# A nanobody against a hydantoinase B/oxoprolinase domain-containing protein

The target, a protein from Pseudomonadota: MRRTRGHPLGDGLNHGNAPISTATIPPLEILEAAYPIKFREWSLRQDSGGVGENRGGLGAVYEIELLEEEAKAFIFGERSKFAPPGVVGGGDGALNKFSYEHQNEFKSPPLASKMVNISLFKGQAVRLETPGGGGYGKAYKRKIDSVLNDVKLEYISSALASSEYGVVINEEGEVDEGKTFASRKKIRQTR

The starting nanobody: QVQLQESGGGLVQAGGSLRLSCAASGSTSGIIISGWYRQAPGKEREFVAAIVGGILFLYADSVKGRFTISRDNAKNTVYLQMNSLKPEDTAVYYCAVYRYGRDSGTYWGQGTQVTVSS

Folding the sequences together gives this model.
Amino acid sequence: MRRTRGHPLGDGLNHGNAPISTATIPPLEILEAAYPIKFREWSLRQDSGGVGENRGGLGAVYEIELLEEEAKAFIFGERSKFAPPGVVGGGDGALNKFSYEHQNEFKSPPLASKMVNISLFKGQAVRLETPGGGGYGKAYKRKIDSVLNDVKLEYISSALASSEYGVVINEEGEVDEGKTFASRKKIRQTR
Amino acid sequence: QVQLQESGGGLVQAGGSLRLSCAASGSTSGIIISGWYRQAPGKEREFVAAIVGGILFLYADSVKGRFTISRDNAKNTVYLQMNSLKPEDTAVYYCAVYRYGRDSGTYWGQGTQVTVSS
């Protein structure tokens, strides 16, 4: 499993966690043969890296379905309470998040500091969303081509590219240079 | 690479208890599944218990209510508390972990013998 190890060079101070290629997907059939579980999702966590001139590394999403009739999920609500901080004007990385499936929707533990013992039944899942790394430097200084590449790789959403990086991408998937220039000028003046 | 060392096996009377330990060393970051398997003479290796993602606790039906898996993250050690032991629990017990990321895969210990006399 190498999705948490894949990260762009120069982005993320520790662990980009981005998959380098599609070959980074783990051999899930081996895991599912050895354990009574099924992986519904094992992917990069979009928008989880702190914004910045150099983006923080991405976290991962694991969604694991129980194939056993019953199991216990034992969750510490206080885990990873602090976001990996940004530096030199960079944004913080996303926090760790645990959730579990109940009645066809995911719920989080009600108290962050309290340990919770939850019964899961066959067909229900737990969802683990791991932290992103902190960013370095002001987001509007990130190379536009790097932001576009981040969007193409789904490391960041087009909404985040616009709101934090000031990079406007049109319907054709190309940078709108005029709107980008105006947006970055406005961001620089207010941040 | 992950190296696993089991300990705590031995001979015990039926109804007794044992606690197995599995100490992990080497590249232990990225371990997402830790567990125990066992193999009796002439039988296939079978699942006993596992912790998935640090939060999901799984047990084989044959050991539910008698065995408890736990983990001490500070020591990189996984435990199997085995209570109310039966002769049918006699086996070599193996620790196994699955590590994701660099050098992903399943790593196995050497095994520790558990013998339950009637």

In the starting model, the binder's CDR2 ran along a target strand, its Ile55 and Phe57 making backbone hydrogen bonds to target Phe74 and Lys72. CDR1 and CDR3 reached target Leu31, Tyr35 and Trp42, while the framework covered Tyr35 and Pro36 and formed a salt bridge from its Lys64 to target Glu68.

All structures and binding changes here were predicted by computer, and none was measured. Residues are numbered sequentially along each chain, without an antibody scheme. Each step made replacements in the current lead, initially the starting nanobody.

## Step 1: Leu56Tyr and Ser104Ile

Leu56Tyr with Ser104Ile made the modelled interaction much weaker, leaving no reliable pose. Binder Leu56 had only grazed target Lys72, Ala73 and Leu120, and Ser104 had no steady partner. A tyrosine may have been too bulky between the two strand-pairing residues of CDR2.

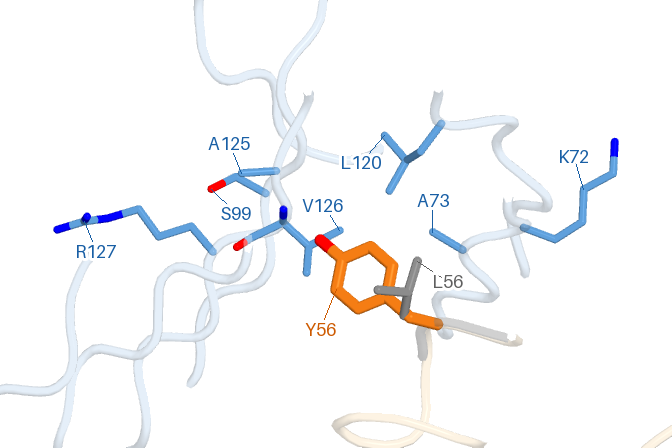
Leu56Tyr overlaid on the earlier pose near target Lys72, Ala73 and Leu120, with the old side chain gray, the new one orange and target residues blue. The close-ups each come from a single predicted structure, whose polar contacts are dashed; only those that persist from model to model count as bonds in the text.

## Step 2: Val52Ser and Tyr98Phe

The modelled interaction weakened with Val52Ser and Tyr98Phe, and the binder's placement became uncertain. Binder Val52 had rested on target Ile37 and Ile64, and Tyr98 on target Leu31. Phenylalanine kept the ring, so a small polar serine facing two isoleucines seemed the likelier cost.

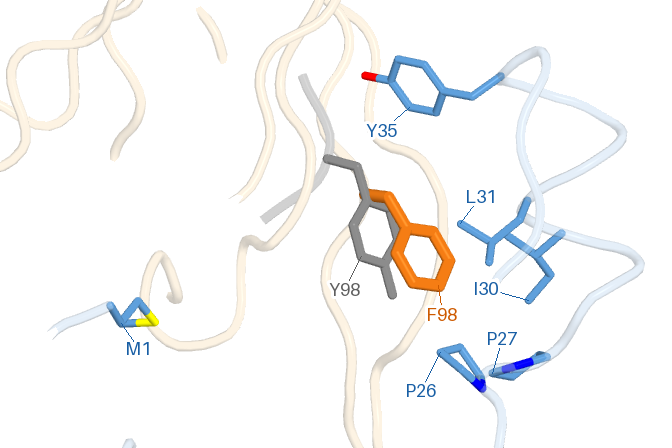
Tyr98Phe near target Pro26, Pro27 and Leu31.

## Step 3: Ile32Leu and Leu58Phe

Ile32Leu and Leu58Phe weakened the modelled interaction. Binder Ile32 had lain against target Trp42, and Leu58 against target Pro36. Both stayed hydrophobic, suggesting that shape mattered, but no dependable pose showed which fit had suffered.

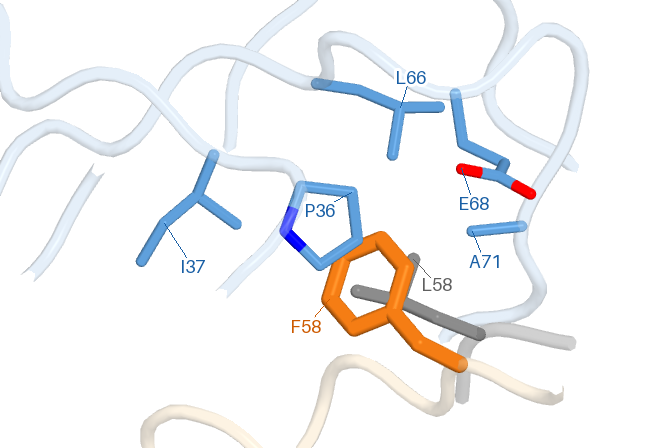
Leu58Phe near target Pro36, Ile37 and Leu66.

## Step 4: Ser29Asp and Tyr100Arg

Ser29Asp with Tyr100Arg left the modelled interaction about the same. Binder position 29 had no steady contact either way. In a shifted pose, Arg100 took over the tyrosine's packing on target Trp42 and hydrogen-bonded to the backbone of target Gly16. Arginine's flat guanidinium group can substitute for a ring against tryptophan.

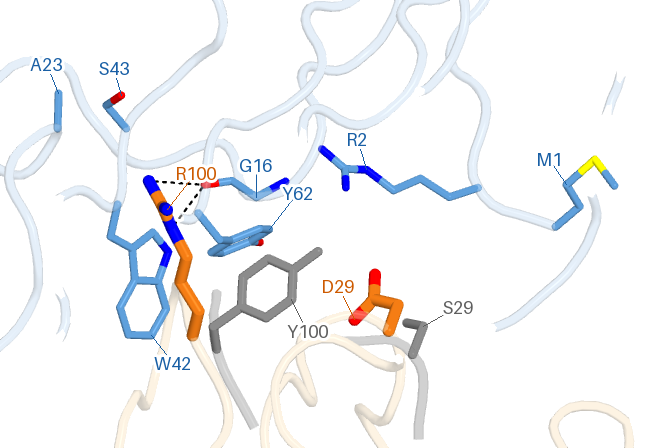
Tyr100Arg and Ser29Asp with target Arg2, Gly16 and Trp42.

## Step 5: Leu56Gly and Leu58Gly

With Leu56Gly and Leu58Gly, the modelled interaction became far weaker and no pose was trustworthy. Glycine removed the side chains that had met target Pro36 and brushed the target strand, and probably loosened the binder's own strand too.

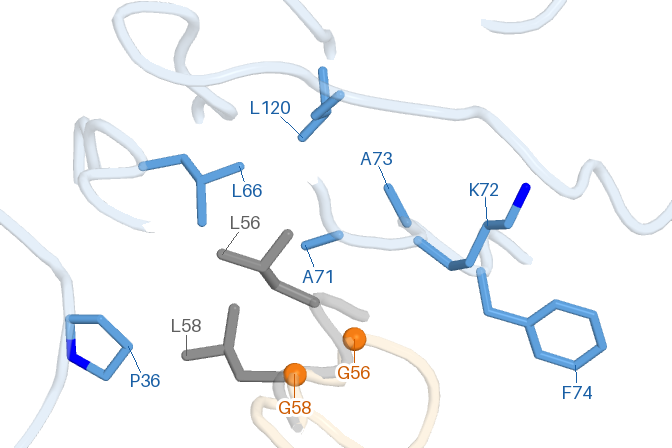
Leu56Gly and Leu58Gly overlaid on the earlier pose near target Pro36, Lys72 and Ala73.

## Step 6: Leu56Ile and Gly101Ser

Leu56Ile and Gly101Ser gave a weaker modelled interaction, without a settled pose. Binder Gly101 had made no steady contact and Leu56 only light ones, so contacts explained little. Branching nearer the backbone at 56, or reduced flexibility in CDR3, might have been responsible.

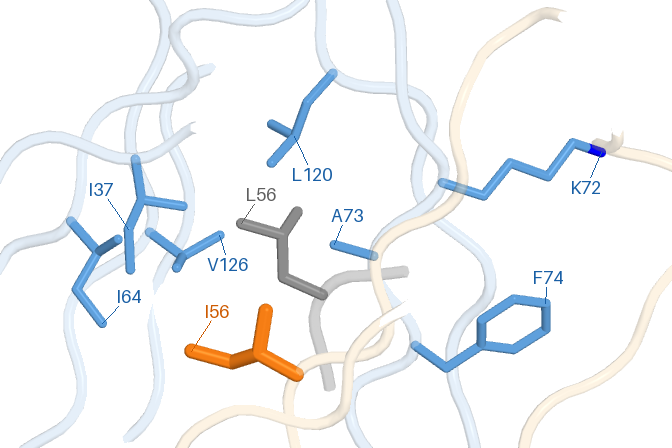
Leu56Ile near target Lys72, Ala73 and Leu120.

## Step 7: Leu58Asp and Gly101Arg

The modelled interaction weakened sharply with Leu58Asp and Gly101Arg, and the binder could not be placed with confidence. Aspartate put a charge where leucine had covered nonpolar target Pro36, plausibly a poor exchange, though the arginine in CDR3 may have contributed.

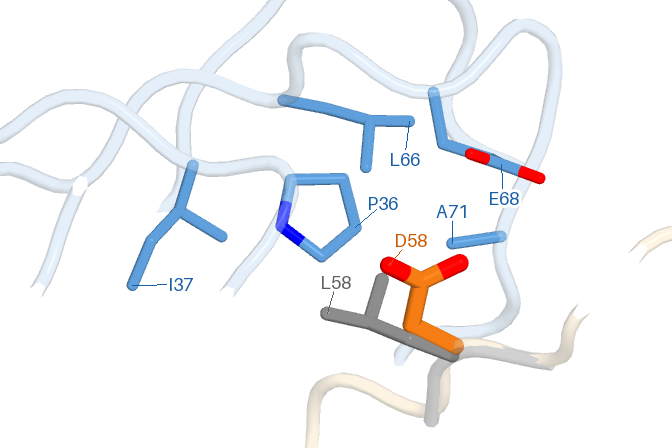
Leu58Asp overlaid on the earlier pose near target Pro36, Leu66 and Glu68.

## Step 8: Ile33Leu and Arg102Phe

Ile33Leu and Arg102Phe hardly changed the modelled interaction. Binder Leu33 sat on target Tyr35 as isoleucine had, and position 102 still lacked a steady partner. Binder Tyr98 picked up target Pro26, to no evident benefit.

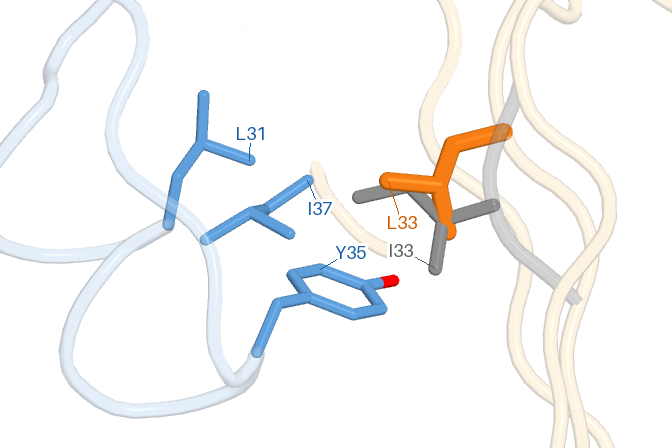
Ile33Leu beside target Leu31, Tyr35 and Ile37.

## Step 9: Gly54Leu and Arg102Phe

Gly54Leu with Arg102Phe weakened the modelled interaction and left the pose unresolved. Since Arg102Phe had been tolerated in step 8, suspicion fell on position 54. Its glycine had just brushed target Phe74 and may have allowed a turn that leucine would strain.

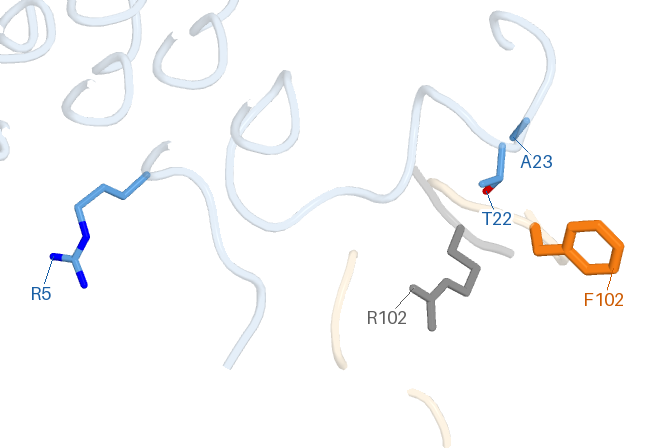
Arg102Phe near target Arg5, Thr22 and Ala23.

## Step 10: Gly53Ile and Tyr98Phe

Gly53Ile and Tyr98Phe made the modelled interaction much stronger, and the variant became the current lead. Where binder Gly53 had scarcely reached target Leu128, isoleucine packed against Tyr62, Ile64 and Leu128, apparently filling a hydrophobic hollow. Binder Phe98 kept target Leu31 and added Pro26.

The pose shifted as well. Binder Ile33 gained target Leu31, Val52 left target Ile64, and Tyr37 moved its hydrogen bond from the backbone of target Ala34 to Tyr35. Binder Asp61 no longer lay near the like charge of target Glu68. The new packing made Ile53 the likelier source of the gain, although neither replacement was tested alone.

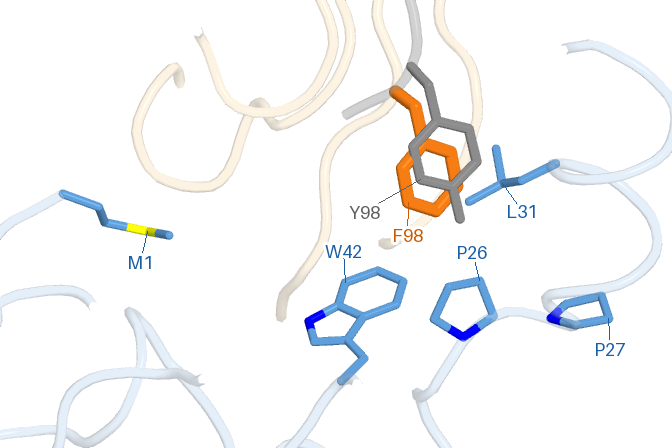
Tyr98Phe with target Pro26, Pro27 and Leu31.

## Step 11: Ile53Leu and Tyr100Arg

The modelled interaction held about level with Ile53Leu and Tyr100Arg. Binder Leu53 retained target Tyr62, Ile64 and Leu128. Arg100 kept the tyrosine's contacts with target His15 and Trp42 but gave up Ile20 and Ile25, which thus seemed dispensable.

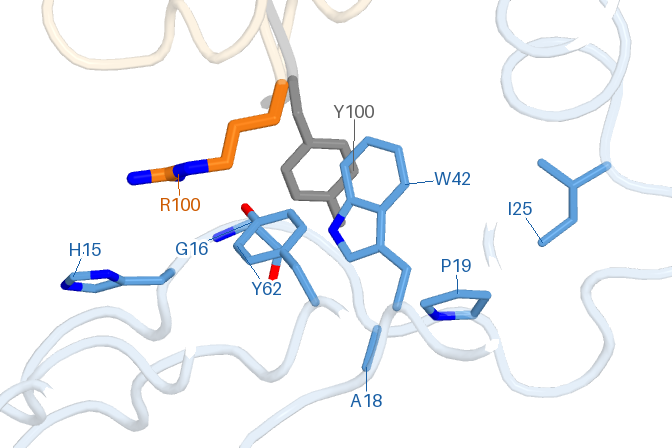
Tyr100Arg near target His15, Ile25 and Trp42.

## Step 12: Val52Phe and Arg99Ser

Val52Phe and Arg99Ser greatly weakened the modelled interaction. Binder Phe52 added target Tyr35 to valine's contact with Ile37, while position 99 had no steady partner before or after. The binder lost its Glu68 salt bridge, its hydrogen bond to Tyr35 and the packing of its Ile32 on target Tyr62, as though the large ring had wedged the surfaces apart.

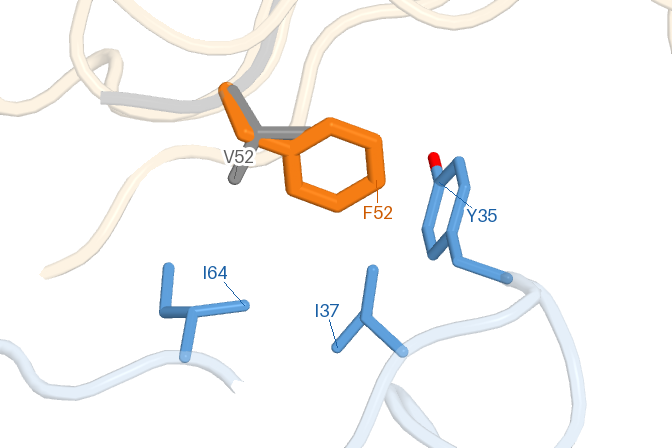
Val52Phe beside target Tyr35, Ile37 and Ile64.

## Step 13: Val52Ile and Phe57Leu

Val52Ile with Phe57Leu strengthened the modelled interaction, and both were carried into the current lead. Binder position 52 traded target Ile37 for Tyr35. Leu57 preserved the backbone hydrogen bond to target Lys72 and the packing on Phe74, and now packed on Lys72 too. Binder Ile51 and Arg71 gained target Phe76, and Tyr100 gained target Pro27. The pair of modest size changes seemingly let the surfaces fit more closely.

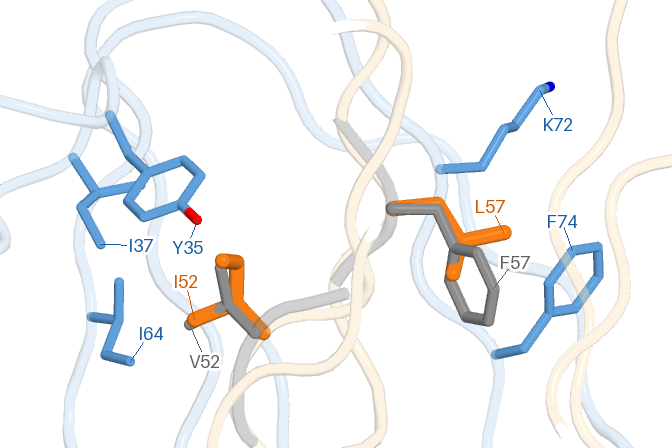
Phe57Leu and Val52Ile with target Tyr35, Lys72 and Phe74.

## Step 14: Gly54Phe and Phe98Lys

A far weaker modelled interaction followed Gly54Phe and Phe98Lys. Binder Phe54 made new contacts with target Met1 and Phe76, but Lys98 kept only Leu31 of the ring's partners, losing Pro27. Binder Ile33 also lost target Leu31. Either a charge on this nonpolar patch or strain in the CDR2 turn could have outweighed the added packing.

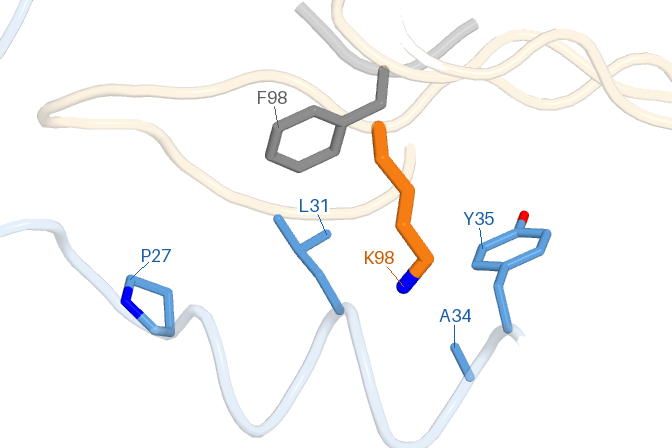
Phe98Lys near target Pro27, Leu31 and Tyr35.

## Step 15: Ile52Met and Leu56Ile

Ile52Met and Leu56Ile made the modelled interaction much weaker. Binder Met52 left target Tyr35 for Ile37 and Ile64, and Ile56 exchanged leucine's light contacts for packing on target Phe98 and Val126. The pose shifted, costing binder Ile33 its contact with target Leu31 and binder Tyr37 its hydrogen bond to Tyr35. Local packing had apparently come at the expense of the overall fit.

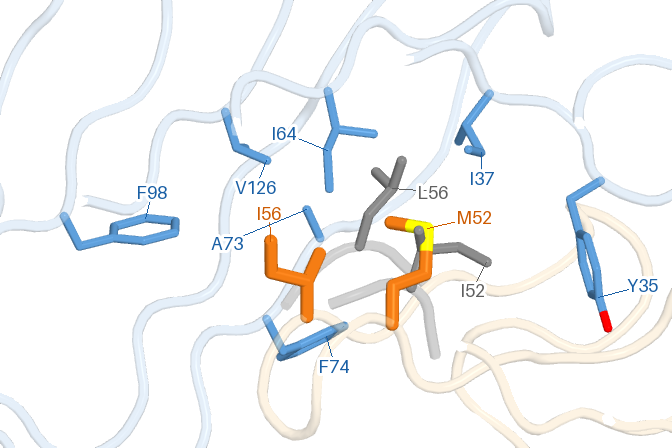
Leu56Ile and Ile52Met with target Ile37, Ile64, Phe98 and Val126.

## Step 16: Ser29Asp and Ile32Leu

Ser29Asp and Ile32Leu had little effect on the modelled interaction. Binder position 29 again found no steady partner, and Leu32 matched isoleucine's contacts with target Trp42 and Tyr62. This tolerance pointed to Leu58Phe as the problem in step 3, albeit in a different lead.

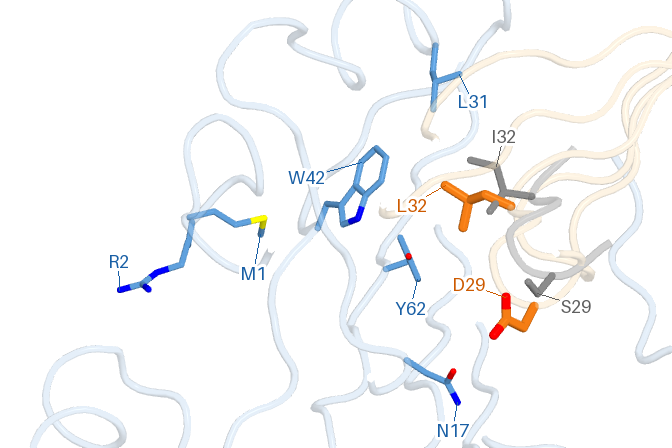
Ile32Leu and Ser29Asp with target Arg2, Trp42 and Tyr62.

## Step 17: Ile53Leu and Arg102Leu

The modelled interaction grew weaker with Ile53Leu and Arg102Leu. Binder Leu102 found target Ala18, but Leu53 lost target Leu128 and binder Arg71 lost target Phe76. Leucine had kept Leu128 in step 11, so its fit at 53 probably depended on the surrounding residues.

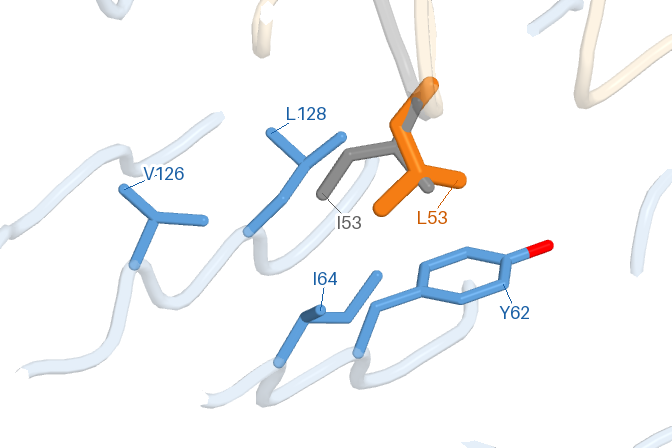
Ile53Leu with target Tyr62, Ile64 and Leu128.

## Step 18: Leu56Asn and Leu57Val

Leu56Asn with Leu57Val weakened the modelled interaction severely, and no credible pose remained. Asparagine brought a polar amide to a mostly nonpolar patch including target Ile37, Ile64 and Leu120. The shorter valine may also have covered target Lys72 and Phe74 less well.

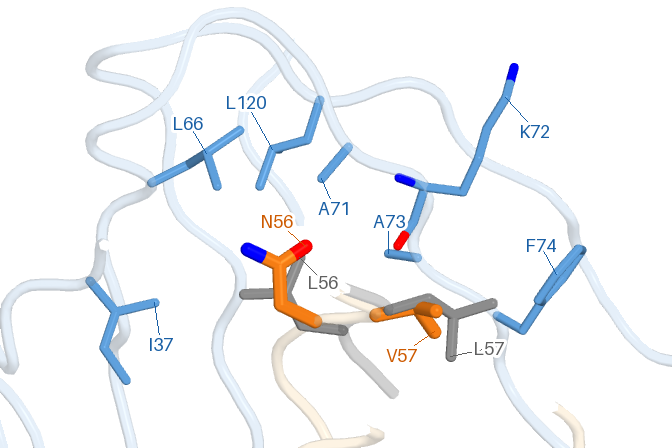
Leu56Asn and Leu57Val overlaid on the earlier pose near target Lys72, Phe74 and Leu120.

## What the predictions favored

The best design came from step 13 and carried Val52Ile, Gly53Ile, Phe57Leu and Tyr98Phe. Its modelled interaction was far stronger than the starting one, and its interface was predicted with moderate confidence.

Its sequence: QVQLQESGGGLVQAGGSLRLSCAASGSTSGIIISGWYRQAPGKEREFVAAIIIGILLLYADSVKGRFTISRDNAKNTVYLQMNSLKPEDTAVYYCAVFRYGRDSGTYWGQGTQVTVSS

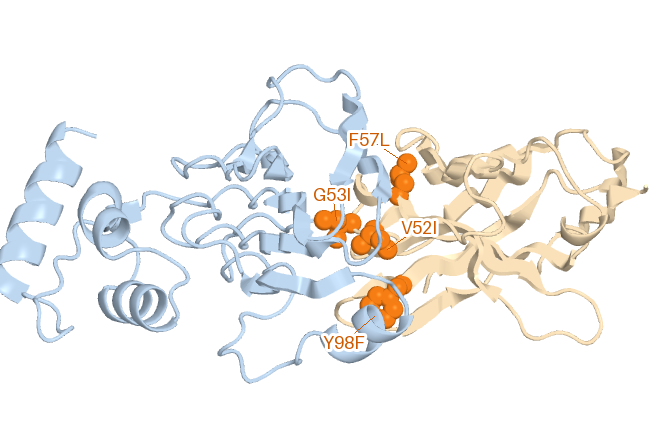
The final complex, with the target pale blue, the binder pale orange and the side chains changed from the start as orange spheres.

The predictions favored a CDR2 that paired with target Lys72 and Phe74 through its backbone and presented medium-sized aliphatic side chains. These were isoleucine at binder position 52 against target Tyr35, at 53 against Tyr62, Ile64 and Leu128, and at 55 against Phe98, Val126 and Leu128, with leucine at 57 over Phe74 and at 58 over Tyr35 and Pro36.

Around this core, the models favored a ring at binder position 98 on target Pro27 and Leu31, and accepted isoleucine or leucine at 32 and 33, and tyrosine or arginine at 100 against target Trp42. The framework supplied a hydrogen bond from Tyr37 to target Tyr35 and a salt bridge from Lys64 to target Glu68.

Replacements always came in pairs, so the warnings remain inferences. The predictions disfavored serine, phenylalanine or methionine at binder position 52, lysine at 98, and every tested substitute for Gly54, Leu56 or Leu58. Added hydrophobic contacts accompanied a stronger modelled interaction only when the wider fit was preserved or improved.